Interviewer: The target is a type II toxin-antitoxin system HicB family antitoxin from the Terrabacteria group: MEYYLSLHYPVTFYPEEEGGYTVEIKDLPGCVSQGETLNEAMEMIEEARQLWLEVAYEHGDEIPLPSTDEAFSGRVLLRMPHSLHRRLSEGAEREGVSLNQHLVALLSEQSALYTVRHDIAELRAAVEALNDYAFRNRVQPEMRF

The starting design is a 90-residue minibinder: MTANELLMMWIRAIEALDDPDEILGAFGEFFMDLLGRLEWKKFHQEAMLKIMGRKVIRKAEKMGDPEMLRRAKEDLERNVRELRAHRARR

This is the structural model for those sequences.
Amino acid sequence: MEYYLSLHYPVTFYPEEEGGYTVEIKDLPGCVSQGETLNEAMEMIEEARQLWLEVAYEHGDEIPLPSTDEAFSGRVLLRMPHSLHRRLSEGAEREGVSLNQHLVALLSEQSALYTVRHDIAELRAAVEALNDYAFRNRVQPEMRF
Amino acid sequence: MTANELLMMWIRAIEALDDPDEILGAFGEFFMDLLGRLEWKKFHQEAMLKIMGRKVIRKAEKMGDPEMLRRAKEDLERNVRELRAHRARR
């Protein structure tokens, strides 16, 4: 049981026009949820994942393994404030790499620190920090990096 | 349309409801009938039942309705027991 709980299943979020997020784990049929915020949606899908795996394990059914990289394009649009863009670009120049390579390195390091024990909740916190930063720029929120 | 897409539509519909009796009714017999029509493996039905029951319980907690919360918890327990009883038949 601990083995399956340690697996990293990709999670897909769907922003809704009325606000909030619908969320699913495509590899686990029937593993879906929703939340009013990204934090809530992540929390809800993590509970759903645990319940799904517990039920499947209890019944001795085959548990699908997480999808390979084929399910993901590897492309994402990242919008950021001009000052953050400049700082990241300057950092990439100092390291002799492209902005994209610099970003991948930073995200890869952070992602590696969030193992299964650094779980979906820690990844959700990182994603929320990015979302809060974007939100704060629209409504002038305080943000401490 | 996948099963996940249909269930996500269901979740959105439940989140739009404000009447405790409509919410509980949607989780009770109507949801159980929907699961049967989707022809999923029985373990998927129990997982989805528990997942949806947890969402109804959380909605009852947010609404601050103690009677709804009690009924939601009892309905989940009953529905799980009923589903397992059906699976035990030959």
């Amino acid at each position: 049981m601990e083995y399956y709980l340690s697996l990293h299943y990709p999670v897909t979020f769907y922003p809704e026009e009325e606000g909030g997020y619908t969320v699913e784990i495509k590899d686990l049929p029937g593993c879906v949820s929703q939340g009013e915020t990204l934090n809530e949606a992540m929390e809800m899908i993590e509970e759903a994942r645990q319940l799904w795996l517990e039920v499947a394990y209890e019944h001795g059914d085959e548990i699908p393994l997480p999808s390979t990289d084929e399910a993901f394009s590897g492309r994402v649009l990242l919008r950021m404030p001009h000052s953050l863009h400049r700082r990241l670009s300057e950092g990439a120049e100092r390291e002799g790499v492209s902005l994209n390579q610099h970003l991948v390195a930073l995200l890869s390091e952070q992602s590696a620190l969030y193992t299964v024990r650094h779980d979906i909740a820690e990844l959700r916190a990182a994603v929320e920090a990015l979302n809060d930063y974007a939100f704060r720029n629209r409504v002038q929120p305080e943000m401490r990096f | 349309m996948t099963a996940n897409e249909l269930l996500m539509m269901w979740i959105r519909a439940i989140e739009a409801l404000d009447d405790p009796d409509e919410i509980l009714g949607a989780f009770g017999e109507f949801f159980m009938d929907l699961l049967g029509r989707l022809e999923w493996k029985k373990f998927h039905q129990e997982a989805m039942l528990k997942i949806m029951g947890r969402k109804v319980i959380r909605k009852a907690e947010k609404m601050g309705d103690p009677e709804m919360l009690r009924r939601a918890k009892e309905d989940l327990e009953r529905n799980v027991r009923e589903l397992r009883a059906h699976r035990a038949r030959r």

Where do they meet?

Designer: Binder helix 1 lies across the target's strands, around V32, S33 and Q34. Helix 3 follows a helical stretch of the target, with hydrophobic M44, L51, W52 and V55 among acidic E40, E47 and E58. Helix 4 reaches target E58 and H59. All structures and binding effects here are computed rather than measured, and may be mistaken.

Interviewer: Each step is compared with the baseline, the best design so far. Binder F43, in helix 3, touches target W52, A56, H59 and D61. Is F43Y an upgrade?

Designer: No, it's predicted to be a sideways move. Tyrosine retains only target W52 and D61, so the other contacts may matter little. With any tie, the baseline stays.

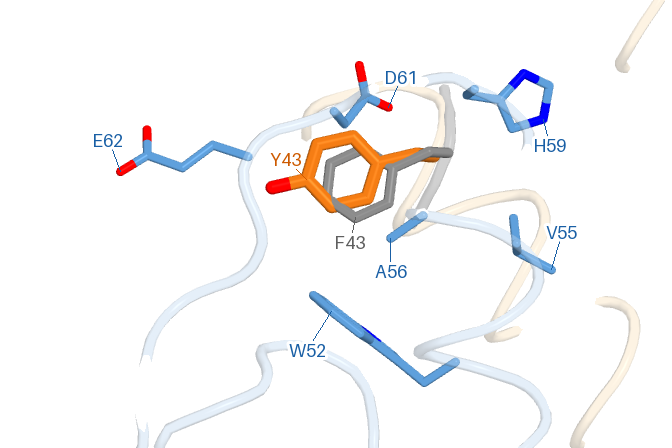
F43Y beside target W52, A56, H59 and D61, with the old side chain gray, the new one orange and target residues blue. Only one of the repeated predictions is pictured each time, with dashes for its possible hydrogen bonds; the discussion ignores those that don't recur across predictions.

Interviewer: Binder L7, in helix 1, rests on target G30 and V32. R54, in helix 3, forms a salt bridge with target E47 and touches L51. Is binding preserved, improved or reduced following L7K+R54M?

Designer: Reduced, in the prediction, with no reliable pose. Burying a charge or losing the bridge could each be responsible.

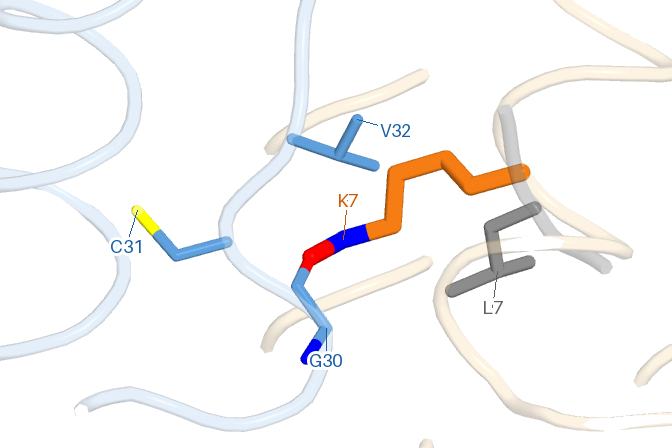
L7K beside target G30, C31 and V32.

Interviewer: Binder M8, in helix 1, contacts target Y14, T22, E24 and V32. How would M8E fare?

Designer: Likely on par with the baseline. Glutamate still meets target T22 and V32, though near the like charge of E24. Solvent may soften that repulsion.

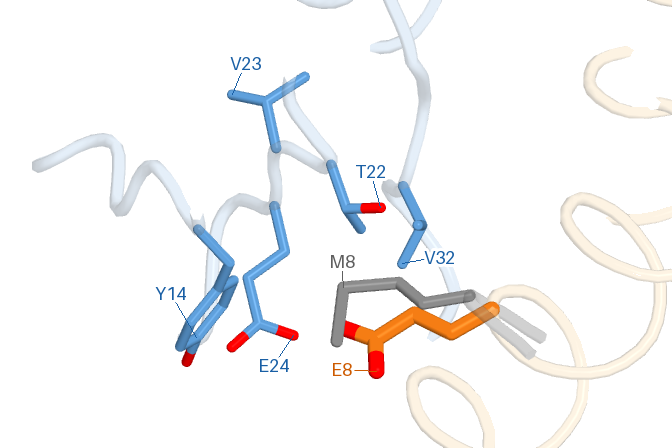
M8E beside target Y14, T22, E24 and V32.

Interviewer: Binder N4, in helix 1, touches target V32 and hydrogen-bonds to E24 and the G30 backbone. After N4F, is binding more or less avid?

Designer: Apparently neither, as modelled. The ring lies against target Y14, T22, E24 and V32, while binder M8 and I11 give up some contacts. New packing may simply offset the losses.

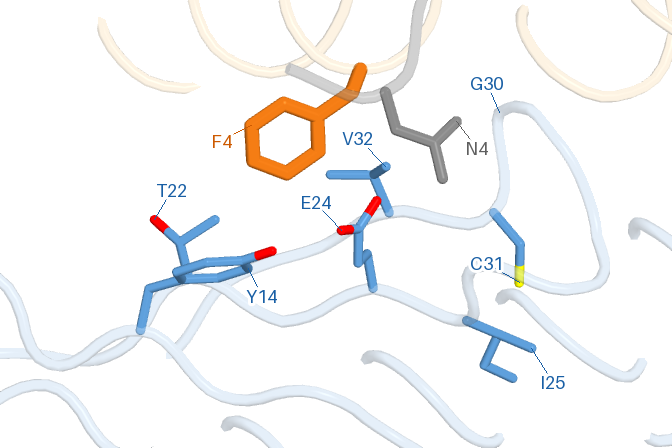
N4F beside target Y14, T22, E24 and V32.

Interviewer: Binder R12, in helix 1, has a salt bridge to target E16, and M48, in helix 3, touches target G30. Does R12T+M48R undermine the baseline?

Designer: No, it's predicted to keep pace. Threonine has no lasting partner, while arginine keeps target G30 and hydrogen-bonds to the P29 backbone. Either both effects are small or they cancel.

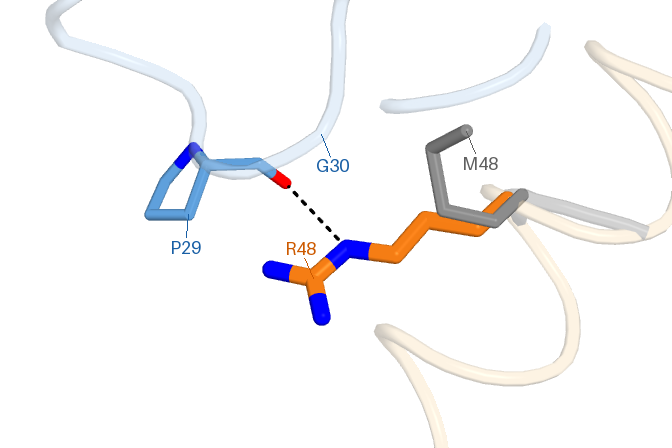
M48R beside target P29 and G30, with the old binder overlaid on the new pose.

Interviewer: Binder K62, in helix 3, forms a salt bridge with target E40. Should I prioritize K62R?

Designer: There's no particular reason to, as predicted binding is about the same. Arginine makes no stable contact, suggesting this bridge is dispensable, although small gains elsewhere could compensate.

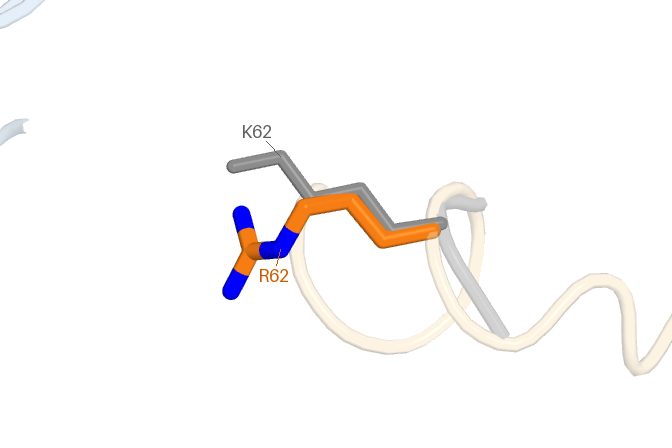
K62R, with the old binder overlaid on the new pose and no target residue near enough to draw.

Interviewer: Binder N4 bonds to target E24 and G30, and I51, in helix 3, sits against target A48 and L51. Is N4V+I51V an upgrade?

Designer: No, it's a predicted downgrade, with an uncertain pose. Since position 4 accepted phenylalanine, I suspect the shortened side chain at 51, but the pair doesn't isolate it.

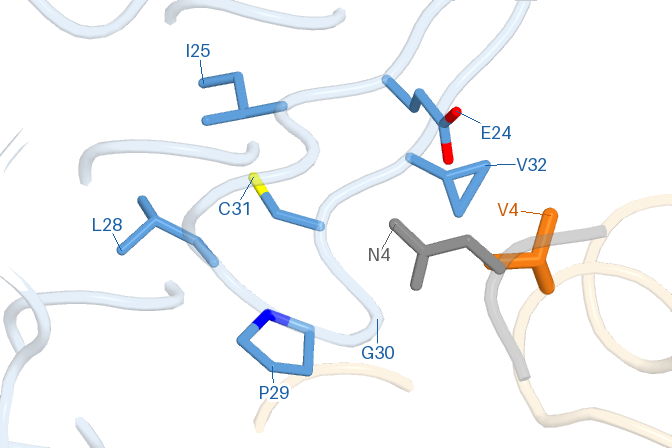
N4V beside target E24, G30 and V32.

Interviewer: In binder helix 3, K50 touches target V55, and K55 hydrogen-bonds to the target's Q34 backbone. Does K50M+K55S preserve, improve or reduce binding?

Designer: It's predicted to preserve it. Methionine meets target L51, serine has no regular partner, and binder K62 gains a bridge to target E36. Neither replaced lysine seems essential.

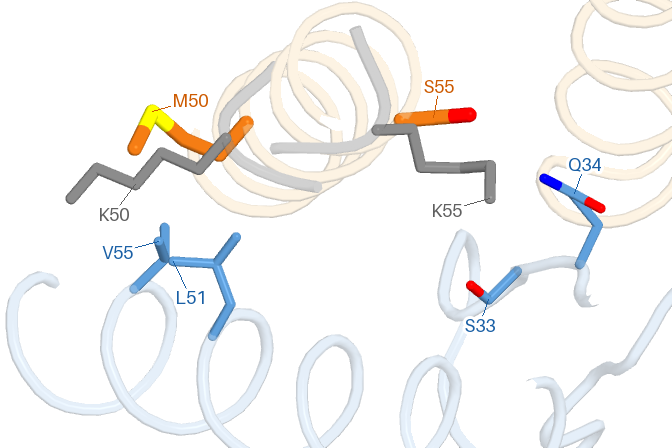
K50M+K55S beside target S33, Q34, L51 and V55.

Interviewer: Binder R84, in helix 4, forms a salt bridge with target E58. Were the binder to carry R84Y, how would it fare?

Designer: Likely level with the baseline. Tyrosine hydrogen-bonds to target H59, while binder R87 loses its own bond to that histidine. It looks like an even exchange.

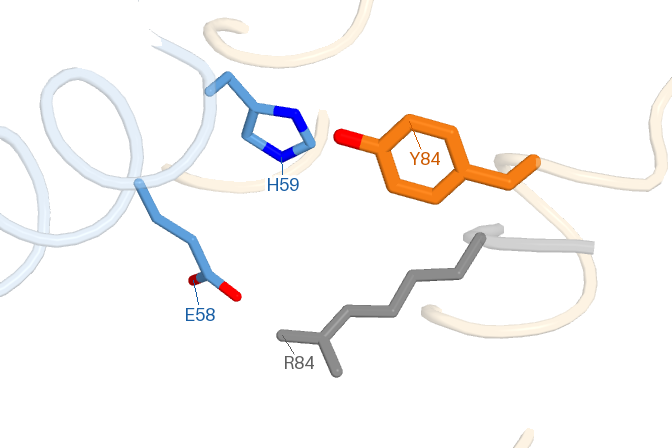
R84Y beside target E58 and H59.

Interviewer: Back to binder I51, against target A48 and L51. After I51M alone, does the design bind more or less avidly?

Designer: Less avidly, the prediction suggests, and no dependable pose emerges. Methionine is hydrophobic too, so this site may need isoleucine's particular size and shape, which would also fit the valine result.

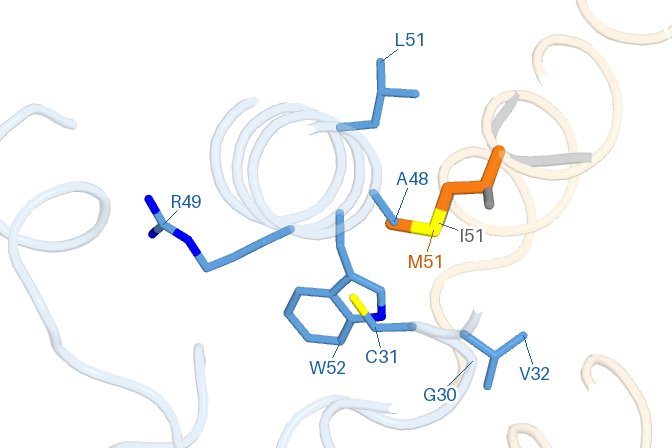
I51M overlaid on the earlier pose, beside target C31, A48, L51 and W52.

Interviewer: Binder A47, in helix 3, lies against target W52 and V55. Does A47W undermine what the baseline does well?

Designer: Yes, predicted binding falls, and the binder's placement becomes uncertain. Alanine probably lets the helices approach closely, leaving no room for tryptophan.

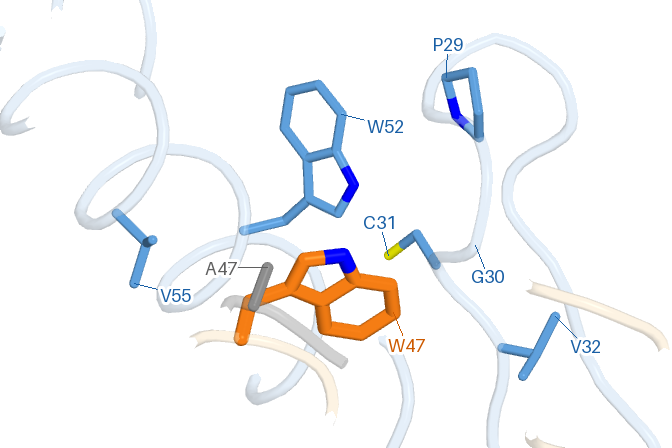
A47W beside target P29, W52 and V55.

Interviewer: Binder H44, in helix 3, touches target P29 and W52. Does H44F deserve priority?

Designer: Not particularly, since computed binding hardly moves. Phenylalanine keeps target W52 but loses P29. A flat ring against the tryptophan may be enough.

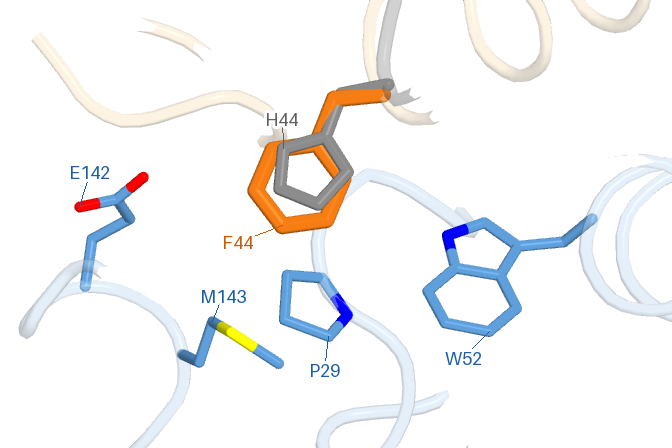
H44F beside target P29 and W52, with the old binder overlaid on the new pose.

Interviewer: Binder K50 leans on target V55. Is K50L an upgrade?

Designer: No, it's a large predicted downgrade, without a trustworthy pose. Methionine was tolerated alongside K55S, so lost charge alone is an unlikely cause. Leucine's branching might fit poorly, but the contacts don't explain so large a drop.

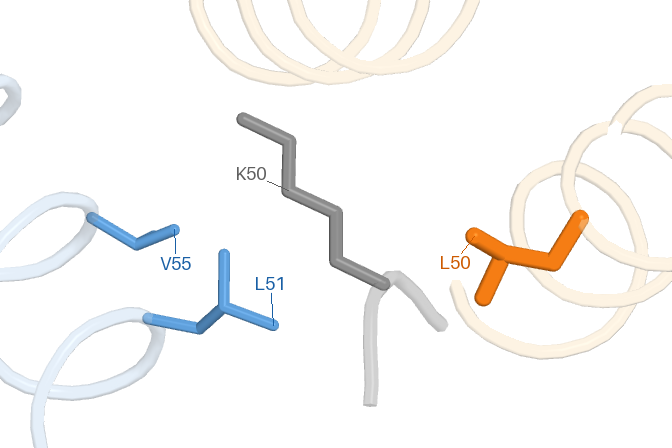
K50L overlaid on the earlier pose, beside target L51 and V55.

Interviewer: Binder N4 bonds to target E24 and G30, and K55 to target Q34. Is binding preserved, improved or reduced following N4D+K55L?

Designer: Greatly improved, in the prediction, and this becomes the baseline. Aspartate keeps the target G30 backbone bond, though it sits near negatively charged E24. Leucine reaches target S33 and M44. Binder R58 switches its bridge from target E47 to E40, and binder K62 adds one to target E36. Hydrophobic packing at 55 is a plausible cause, but neither substitution appears alone, so the credit belongs to the pair.

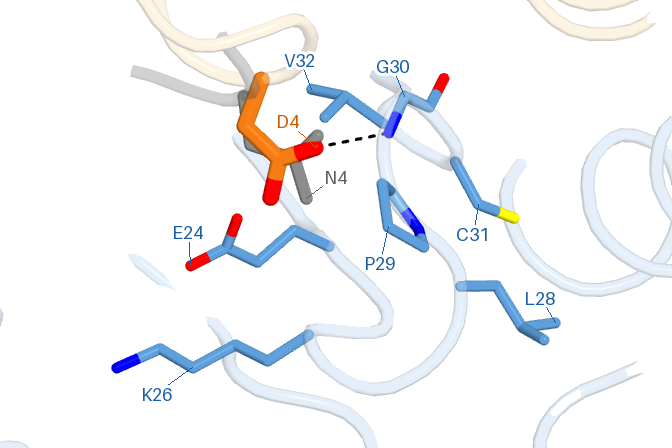
N4D beside target E24, G30 and V32.

Interviewer: Binder L7 rests on target G30 and V32. How would L7M fare against this baseline?

Designer: Likely better, and it's carried forward. Methionine keeps both partners, and binder I51 gains contact with target C31. A flexible, unbranched chain may let the surfaces settle closer.

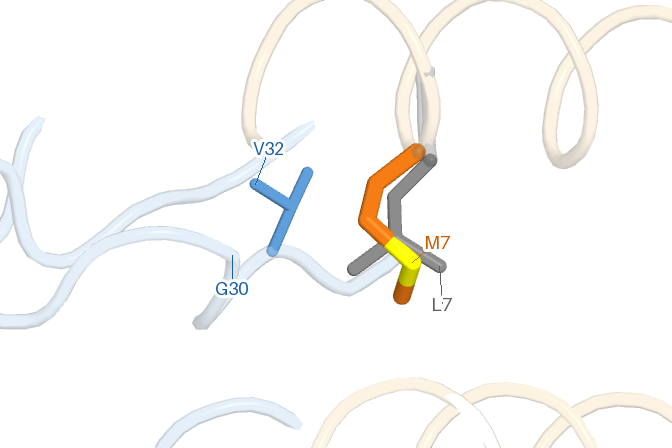
L7M beside target G30 and V32.

Interviewer: Binder L55 now sits against target M44. After L55V, is binding more or less avid?

Designer: Less avid, as modelled, so leucine stays. Valine only grazes target S33 and M44, and is probably too short to fill the space.

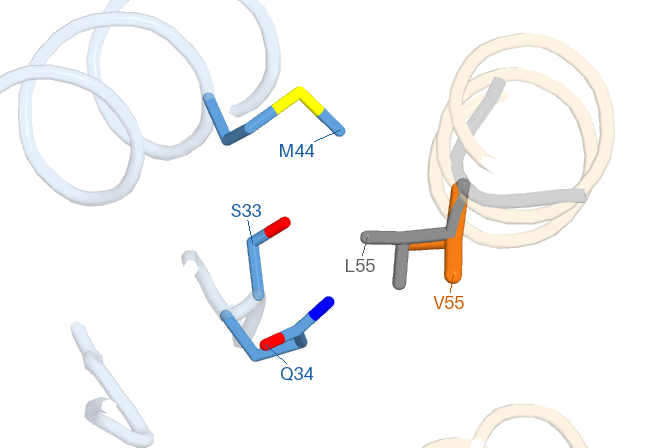
L55V beside target S33, Q34 and M44.

Interviewer: Binder I11, in helix 1, covers target V32, S33 and Q34. Does I11E undermine the baseline?

Designer: Yes, predicted binding drops sharply, and no convincing pose remains. Glutamate probably puts an unpaired charge where a hydrophobic side chain covered the strand.

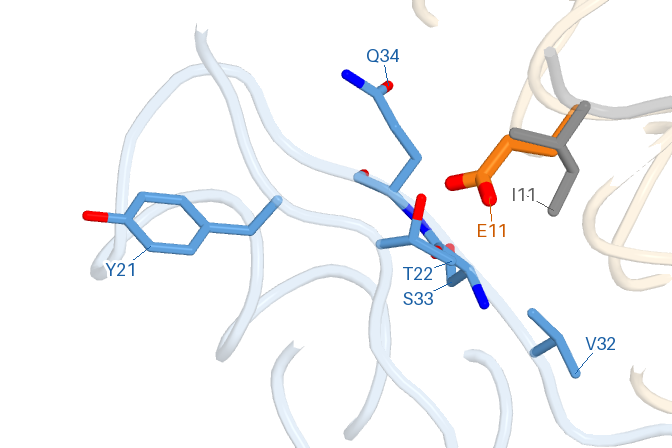
I11E overlaid on the earlier pose, beside target V32, S33 and Q34.

Interviewer: In this baseline, binder F43 has no persistent contact with the target. Should I prioritize F43S?

Designer: Yes, predicted binding rises, and it joins the baseline. Serine touches target V55 and H59 and hydrogen-bonds to D61. A small polar residue seems to suit this spot better than either aromatic ring, though tyrosine was compared on an earlier baseline.

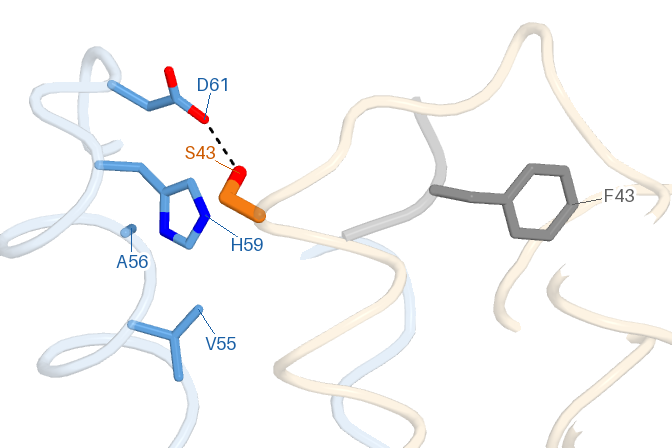
F43S beside target V55, H59 and D61, with the old binder overlaid on the new pose.

Interviewer: Binder M7 contacts target G30 and V32, and R54 has its salt bridge to target E47. Is M7K+R54N an upgrade?

Designer: No, it's a large predicted downgrade, with the pose unresolved. Like L7K+R54M, it puts a charge at 7 and removes arginine at 54, so either or both could be to blame.

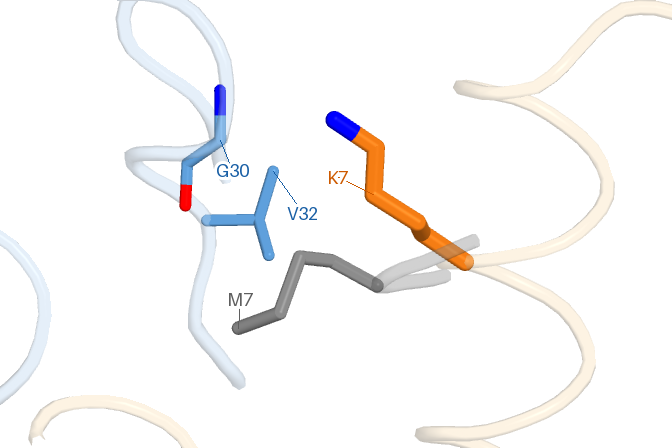
M7K beside target G30 and V32.

Interviewer: Which design ranks best overall?

Designer: The one carrying N4D+L7M+F43S+K55L. Its interface is confidently modelled, and it's predicted to bind far better than the start: MTADELMMMWIRAIEALDDPDEILGAFGEFFMDLLGRLEWKKSHQEAMLKIMGRLVIRKAEKMGDPEMLRRAKEDLERNVRELRAHRARR

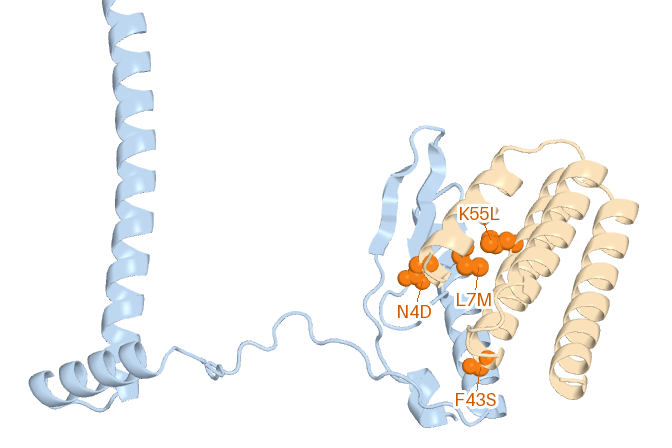
The final complex, with the target pale blue, the binder pale orange and side chains that differ from the start as orange spheres.

Interviewer: So what does this target want from a binder?

Designer: The predictions favor a closely fitted hydrophobic center. On binder helix 1, that means methionine at 7 over target G30 and V32, and isoleucine at 11 along target V32 to Q34. On helix 3, it means a small alanine at 47 against target W52 and V55, isoleucine at 51 against target C31, A48 and L51, and leucine at 55, long enough to reach target M44.

Around that center they favor polar partners: serine at 43 for target D61, and positive side chains at 54, 58 and 62 facing target E47, E40 and E36, though no bridge is shown to be essential by itself. Aspartate at 4 bonds to the target's G30 backbone, with its own contribution unknown. Binder positions 8, 12, 44, 48 and 84 tolerate the substitutions tried.

They argue against glutamate at 11, bulk at 47, leucine at 50, reshaping 51, valine in place of leucine at 55, and lysine at 7 combined with loss of arginine at 54. Shape appears to matter as well as hydrophobicity, since exchanging one hydrophobic side chain for another moves predicted binding in both directions.